Side-chain replacements in a minibinder against an HTH luxR-type domain-containing protein

The target was an HTH luxR-type domain-containing protein from Pseudomonadota.

Target sequence: METITRGKWTGHLGMLLAPRELEALLWVAQDLTTKEIARLMEVSPGTVANGIERVIHKLKAKRRMDAVMKAWDQKIISPLALPLPALSPCML

Starting binder sequence: MELLSPEEIERAAERIRRMGKAERRRGRAELIYRLAMGEAQMSPEERERRAAEIAERKRLVFKVVFELLAEDGEEDQ

A model of the two together, with the target as the first chain:
Amino acid sequence: METITRGKWTGHLGMLLAPRELEALLWVAQDLTTKEIARLMEVSPGTVANGIERVIHKLKAKRRMDAVMKAWDQKIISPLALPLPALSPCML
Amino acid sequence: MELLSPEEIERAAERIRRMGKAERRRGRAELIYRLAMGEAQMSPEERERRAAEIAERKRLVFKVVFELLAEDGEEDQ
């Protein structure tokens, strides 16, 4: 099964979400703003906002963070295996 | 990483409330990640045995996250 990884989260391609929708949701799980996500994905903030609204609709979620929970429950996204605290010292 | 207890979740929420605004965002994301890692480290048999506990803990963490977002005025941002 194909996957993509962004930061601390992995998403599974070929499930409910389109690739760009999945990528945006991985960043939402890390509490990035629409503007920050747009910068990372090199698209407009409007494009990101529309993608997130489609994710919310597809998952029958109430809001973007609820969509994170629902995607995780359905195993569309999962945490990356490495603990985050172990990575922090390496950044210095 | 062990599955977060209700007490650990509440203590984390209190810590996050004391942080600066940018730090609170990181704290919310870290809280979700810590819960996820606790589940991910379980065997398939353990996950099945503890499925109700995991589901309840997920609900508790996200309830806290939604409360923190509302306090910051960031529910839909």

All structures and effects described here were predicted, and none rests on a binding measurement.

Round 1 applied R25F+L69N to the starting design. Binder Arg25, in helix 2, had hydrogen-bonded to the backbone of target Asp31 and formed a salt bridge with target Glu36, while Leu69, in helix 3, lay against target Met65. Predicted binding deteriorated. Phe25 rested on target Asp31 and Thr33, and Asn69 only grazed Met65. Lost polar bonds and thinner hydrophobic packing probably outweighed new contacts elsewhere.

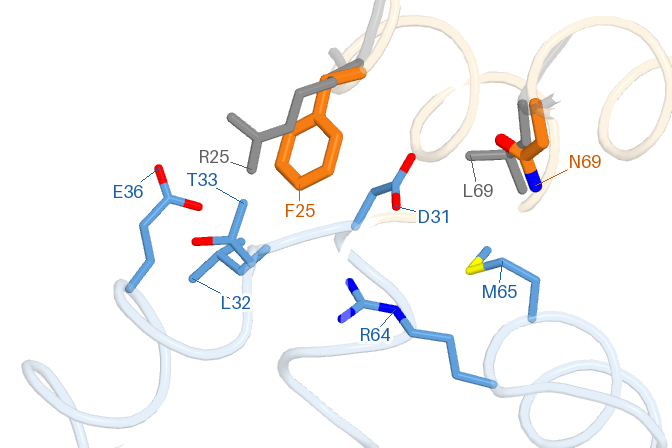
R25F+L69N near target Asp31, Glu36 and Met65, with old side chains in gray, new ones in orange and target residues in blue. Here and below, any dashes link polar atoms that lie close in one sampled model; the text follows the consensus of the predictions, so the two can differ.

Round 2 tested R25Q+L35W+M37W+Q77W. Besides the bonds made by Arg25, this involved the packing of binder Leu35 on target Trp72, that of Met37 on target Pro79 and Ala81, and the faint contact of Gln77 with target Arg64. What these replacements produced was far weaker predicted binding. No reliable binding arrangement emerged. Bulky tryptophans may have crowded the interface, and glutamine could not supply the charge of Arg25.

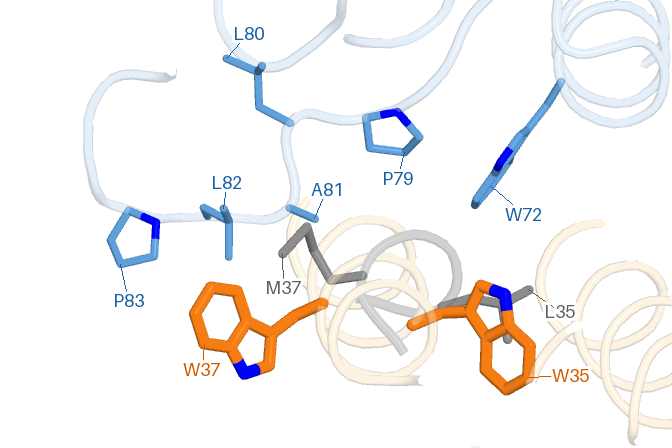
L35W and M37W near target Trp72, Pro79 and Ala81.

Round 3 introduced R15K in helix 1, where the arginine had no stable contact with the target. Put simply, the binder was predicted to stick about as tightly as before. Lysine preserved the charge and also made no lasting contact. The starting design was retained.

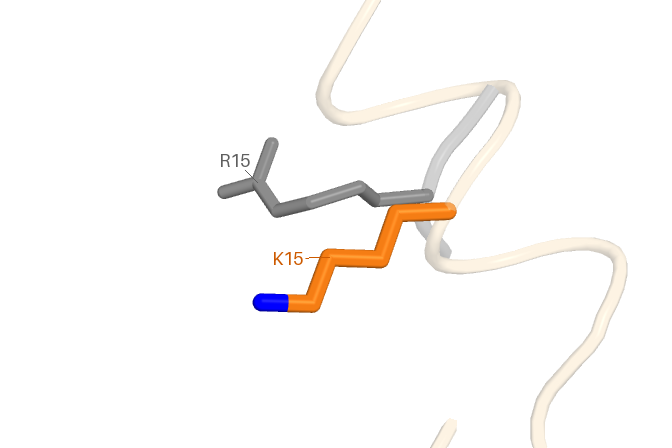
R15K, with no target residue close enough to be drawn.

Round 4 tested K58Y+E75R. Binder Lys58, in helix 3, had lain against target Trp72 and paired with target Asp73, whereas Glu75 only brushed target Arg63. With these replacements, the binder appeared in the prediction to bind far less tightly. It could not be placed with confidence. Tyrosine could not form the salt bridge, and Arg75 may have been repelled by the target arginine.

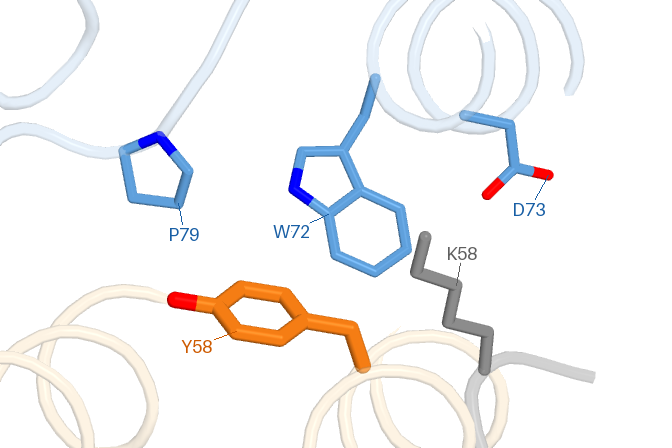
K58Y near target Trp72, Asp73 and Pro79.

Round 5 tested F66R+L69K in helix 3. Binder Phe66 had covered target Arg63, Met65 and Asp66, and Leu69 had touched Met65. Following these replacements, predicted binding was enhanced, and this became the best design so far. Lys69 formed a salt bridge with target Asp31, and Arg66 lay against target Arg63 despite their like charges. Binder Phe62 also reached target Met65 and Asp76 reached Arg63, while Glu74 came near the like-charged Asp31. The new salt bridge was a plausible source of the gain, but neither replacement was tested alone.

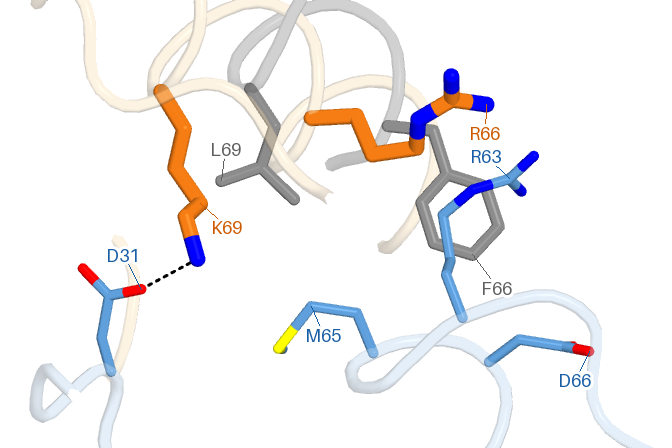
F66R+L69K near target Asp31, Arg63, Met65 and Asp66.

Round 6 tested Y33F+K58L+E74D+D76F. Binder Tyr33 had packed against target Lys8 and Pro79 and hydrogen-bonded to the Leu80 backbone. Lys58 touched target Met69 and Trp72 and paired with Asp73, while Glu74 sat near target Asp31 and Asp76 against target Arg63. The predicted result was a large loss against the best design so far. Phe33 and Leu58 kept the packing but lost the polar bonds, and Asp74 and Phe76 made no stable contact. Packing alone seemed insufficient, although the individual costs were not separated.

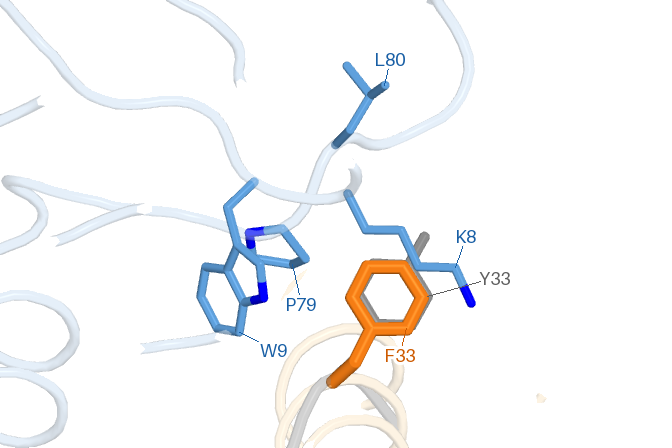
Y33F near target Lys8, Pro79 and Leu80.

Round 7 introduced G38A in helix 2, where the glycine had no persistent target contact. Predicted binding improved over the best design so far, and the replacement was carried forward. Ala38 made no such contact either, so contacts did not explain the gain. Alanine favors helices more than glycine does and may have steadied this segment of the binding helix.

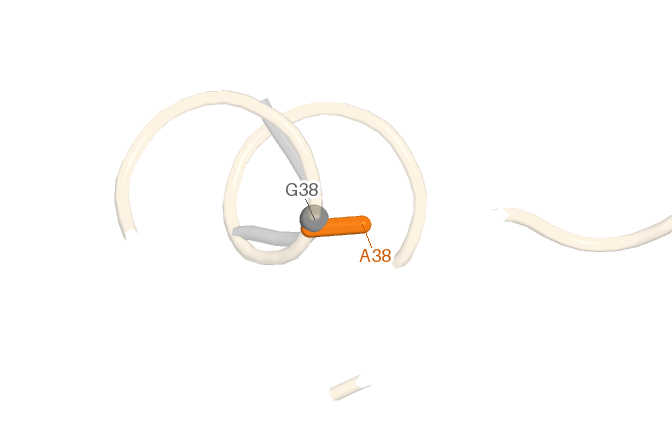
G38A, with no target residue close enough to be drawn.

Round 8 tested R25K+A29D+L35Y+A40V in helix 2. Binder Arg25 now paired with both target Asp31 and Glu36, in addition to its backbone hydrogen bond. Ala29 rested on target Gln30 and Leu35 on target Trp72, and Ala40 grazed target Pro79. The combination produced much weaker predicted binding. Lys25 kept only the Glu36 salt bridge and Asp29 made only marginal contacts, while Tyr35 and Val40 resembled their predecessors in what they touched. Binder Ile32 and Ala36 lost target Trp9, and Glu30 lost its salt bridge with target Lys8, suggesting that the helix had shifted.

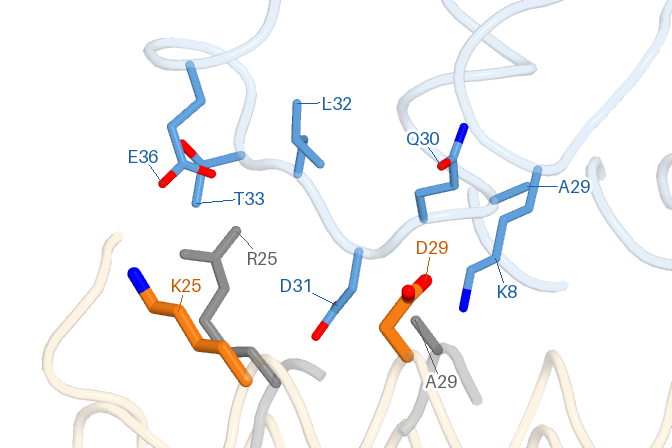
R25K and A29D near target Gln30, Asp31 and Glu36.

Round 9 tested E2P+R34M. Neither binder Glu2, in the N-terminal loop, nor Arg34, in helix 2, had consistently touched the target. Put simply, the binder was predicted to stick less tightly. Pro2 remained out of contact and Met34 just reached target Ser88, which left the decline unexplained.

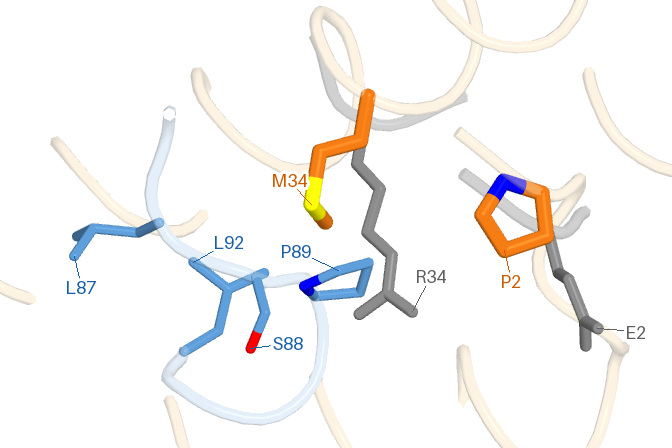
E2P+R34M, shown with target Leu87, Ser88, Pro89 and Leu92.

Round 10 tested R25K+R28K+E74K+Q77R. Binder Arg25 had engaged target Asp31 and Glu36, Arg28 paired with Asp31, Glu74 lay near it, and Gln77 touched target Arg64. In the model, the binder appeared to bind far less tightly. Lys28 kept its salt bridge, and Lys25 kept the backbone hydrogen bond and the Glu36 pairing but lost the salt bridge with Asp31. Lys74 and Arg77 had no stable contacts. As in round 8, lysine at position 25 did not span both acids, perhaps because it lacks the broad guanidinium group of arginine, though the other replacements may also have contributed.

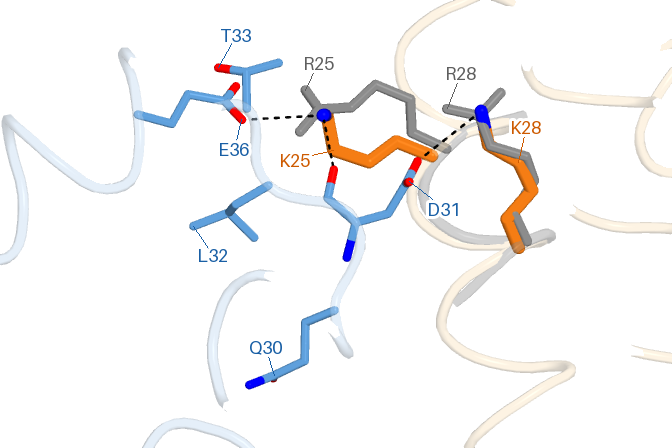
R25K and R28K near target Asp31 and Glu36.

Round 11 tested R28N+A36V in helix 2. Binder Arg28 had paired with target Asp31, and Ala36 sat against target Trp9, Trp72 and Pro79. Following these replacements, predicted binding was greatly reduced. No dependable complex was obtained. Asparagine removed a charge and valine added branched bulk among the target's rings, and either could have been responsible.

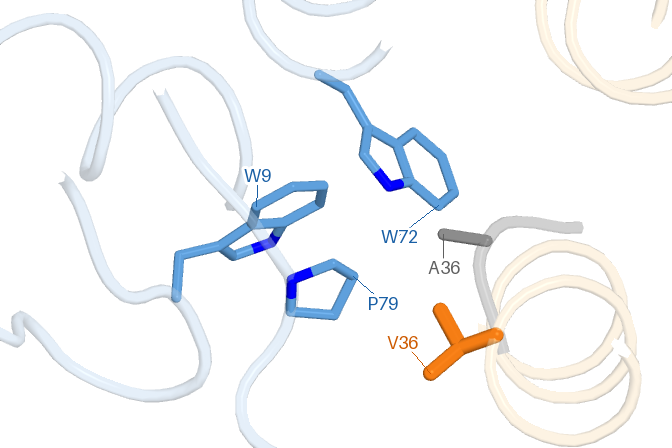
A36V near target Trp9, Trp72 and Pro79.

Round 12 introduced E48A in helix 3, where the glutamate had no lasting target contact. The prediction was essentially no change. Ala48 also stayed clear of the target, consistent with a tolerant position outside the interface. The round 7 design was retained.

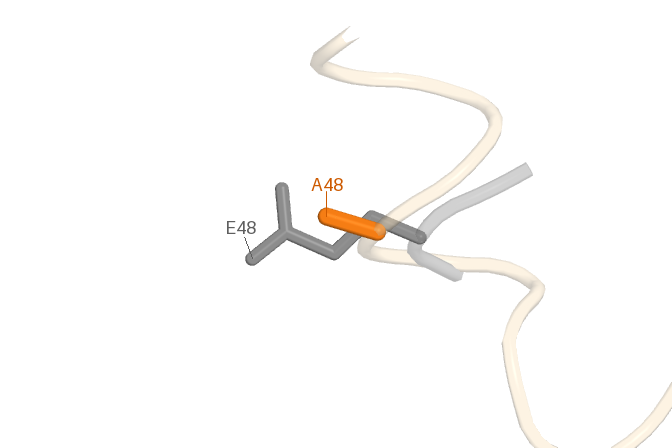
E48A, with no target residue close enough to be drawn.

Round 13 tested M1V+R15K+I16M+E48A. None of the original binder residues had held a stable contact with the target. Predicted binding improved over the best design so far, and all four replacements were carried forward. In helix 1, Lys15 and Met16 packed against target Cys90, and Lys15 hydrogen-bonded to the Leu92 backbone. Binder Met19 and Leu31 gained contacts with target Pro89 and Met91, respectively, while Val1 and Ala48 made none. Engagement of the target's C-terminal segment probably explained the gain. R15K and E48A had each been neutral alone, which pointed to I16M, M1V or a joint effect.

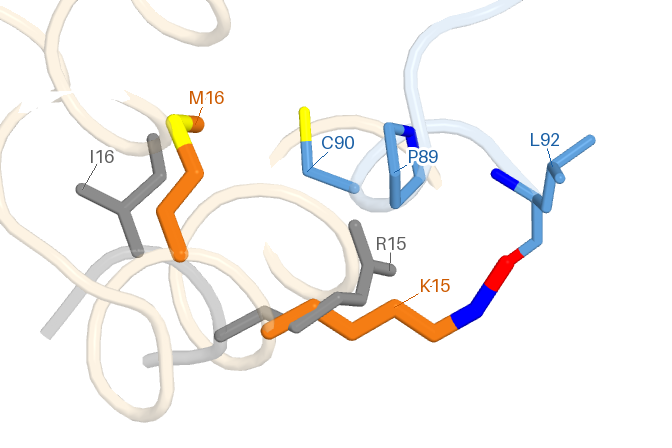
R15K and I16M near target Pro89, Cys90 and Leu92.

Round 14 tested E39V+F62Y. Binder Glu39 had hydrogen-bonded to target Trp72, and Phe62 lay against target Met65, Val68, Met69 and Trp72. The pair produced far weaker predicted binding. Val39 touched Trp72 but could not supply the hydrogen bond. Tyr62 contacted target Met65 and Asp66, leaving the rest of the hydrophobic patch, and binder Arg25 lost its salt bridge with target Asp31. The added hydroxyl may have suited the nonpolar site poorly, although its effect was not isolated.

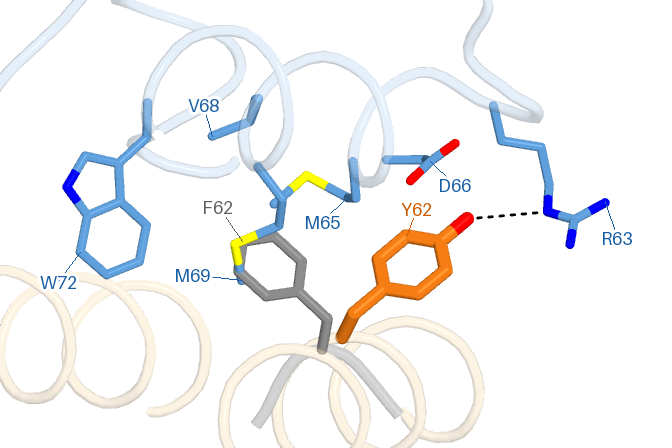
F62Y near target Met65, Asp66, Val68, Met69 and Trp72.

Round 15 introduced A36Y alone, at the binder alanine that sat against target Trp9, Trp72 and Pro79. Put simply, the binder was predicted to stick far less tightly. Its position on the target became uncertain, probably because an aromatic ring could not fit where a methyl group had been.

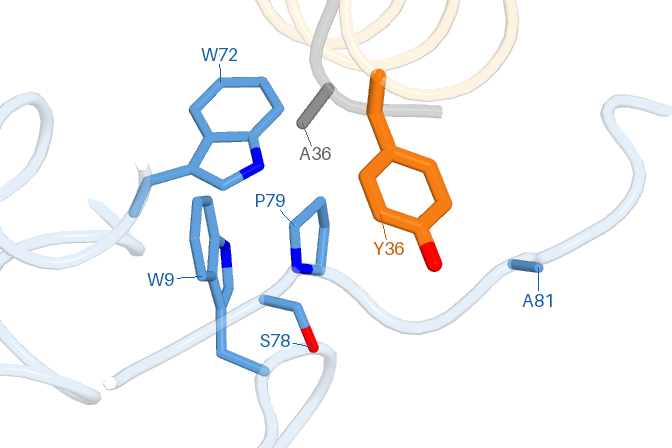
A36Y near target Trp9, Trp72 and Pro79.

Round 16 tested M16V+G27Y+A36L+E39Q. Binder Met16 had packed on target Cys90, Gly27 skimmed target Cys90 and Met91, Ala36 met the target tryptophans and Pro79, and Glu39 hydrogen-bonded to target Trp72. With these replacements, modelled binding appeared much weaker. No trustworthy arrangement was found. Crowding by Leu36 would fit round 15, but the other replacements, including the large Tyr27, could also have interfered.

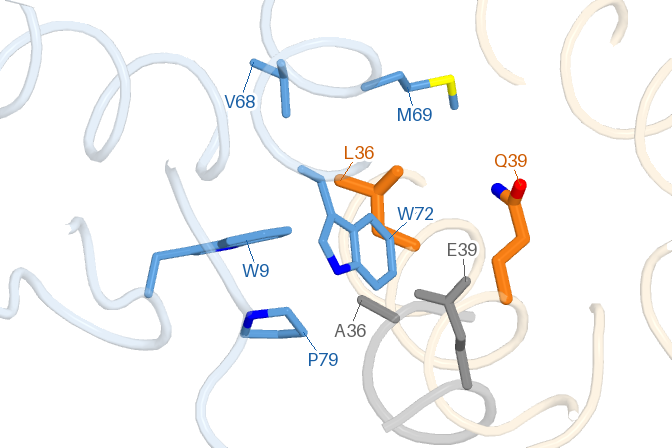
A36L and E39Q near target Trp9, Trp72 and Pro79.

Round 17 introduced A36I alone, again at the binder alanine facing target Trp9, Trp72 and Pro79. Following this replacement, predicted binding fell sharply. The binder again lacked a well-defined placement. Together with the valine, tyrosine and leucine variants, this suggested that size limited the site, even for hydrophobic side chains.

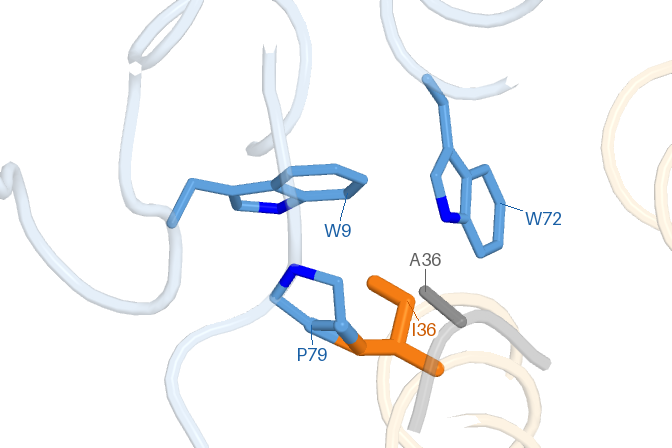
A36I near target Trp9, Trp72 and Pro79.

The best design overall came from round 13 and carried M1V+R15K+I16M+G38A+E48A+F66R+L69K. It was predicted to bind far better than the starting design, with a confidently modelled interface.

Final binder sequence: VELLSPEEIERAAEKMRRMGKAERRRGRAELIYRLAMAEAQMSPEERARRAAEIAERKRLVFKVVRELKAEDGEEDQ

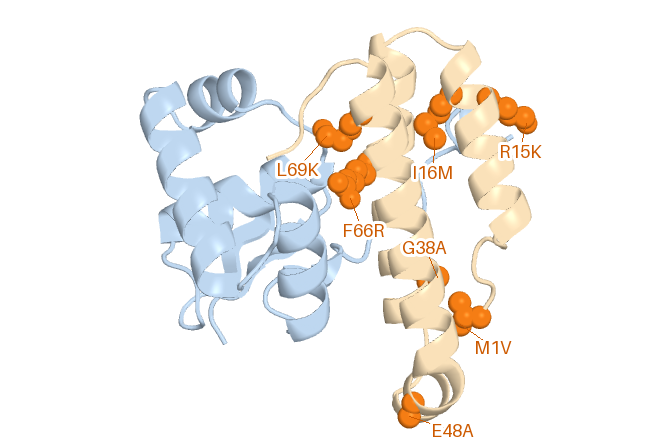
The final complex, with the target in pale blue, the binder in pale orange and side chains that differ from the start as orange spheres.

The predictions favored a closely fitted hydrophobic center, with binder Ala36 against target Trp9, Trp72 and Pro79. Binder Ile32, Leu35 and Met37 packed around it, and Phe62 covered target Met65, Val68, Met69 and Trp72. At the edges, they favored positive side chains facing target acids: Arg25 at Asp31 and Glu36, Arg28 and Lys69 at Asp31, and Lys58 at Asp73. The preferred designs also kept the hydrogen bonds from binder Tyr33 to the target Leu80 backbone and from Glu39 to target Trp72. Further predicted gains came with helix-favoring Ala38, with Arg66 alongside Lys69, and with contacts from binder Lys15, Met16, Met19 and Leu31 to the target's C-terminal segment.

The clearest change to avoid was a side chain larger than alanine at binder position 36. The predictions also disfavored designs that replaced Arg25, even with lysine, put tyrosine at position 62, or traded the polar bonds at positions 33, 39 and 58 for packing alone, although those replacements were tested only in combinations.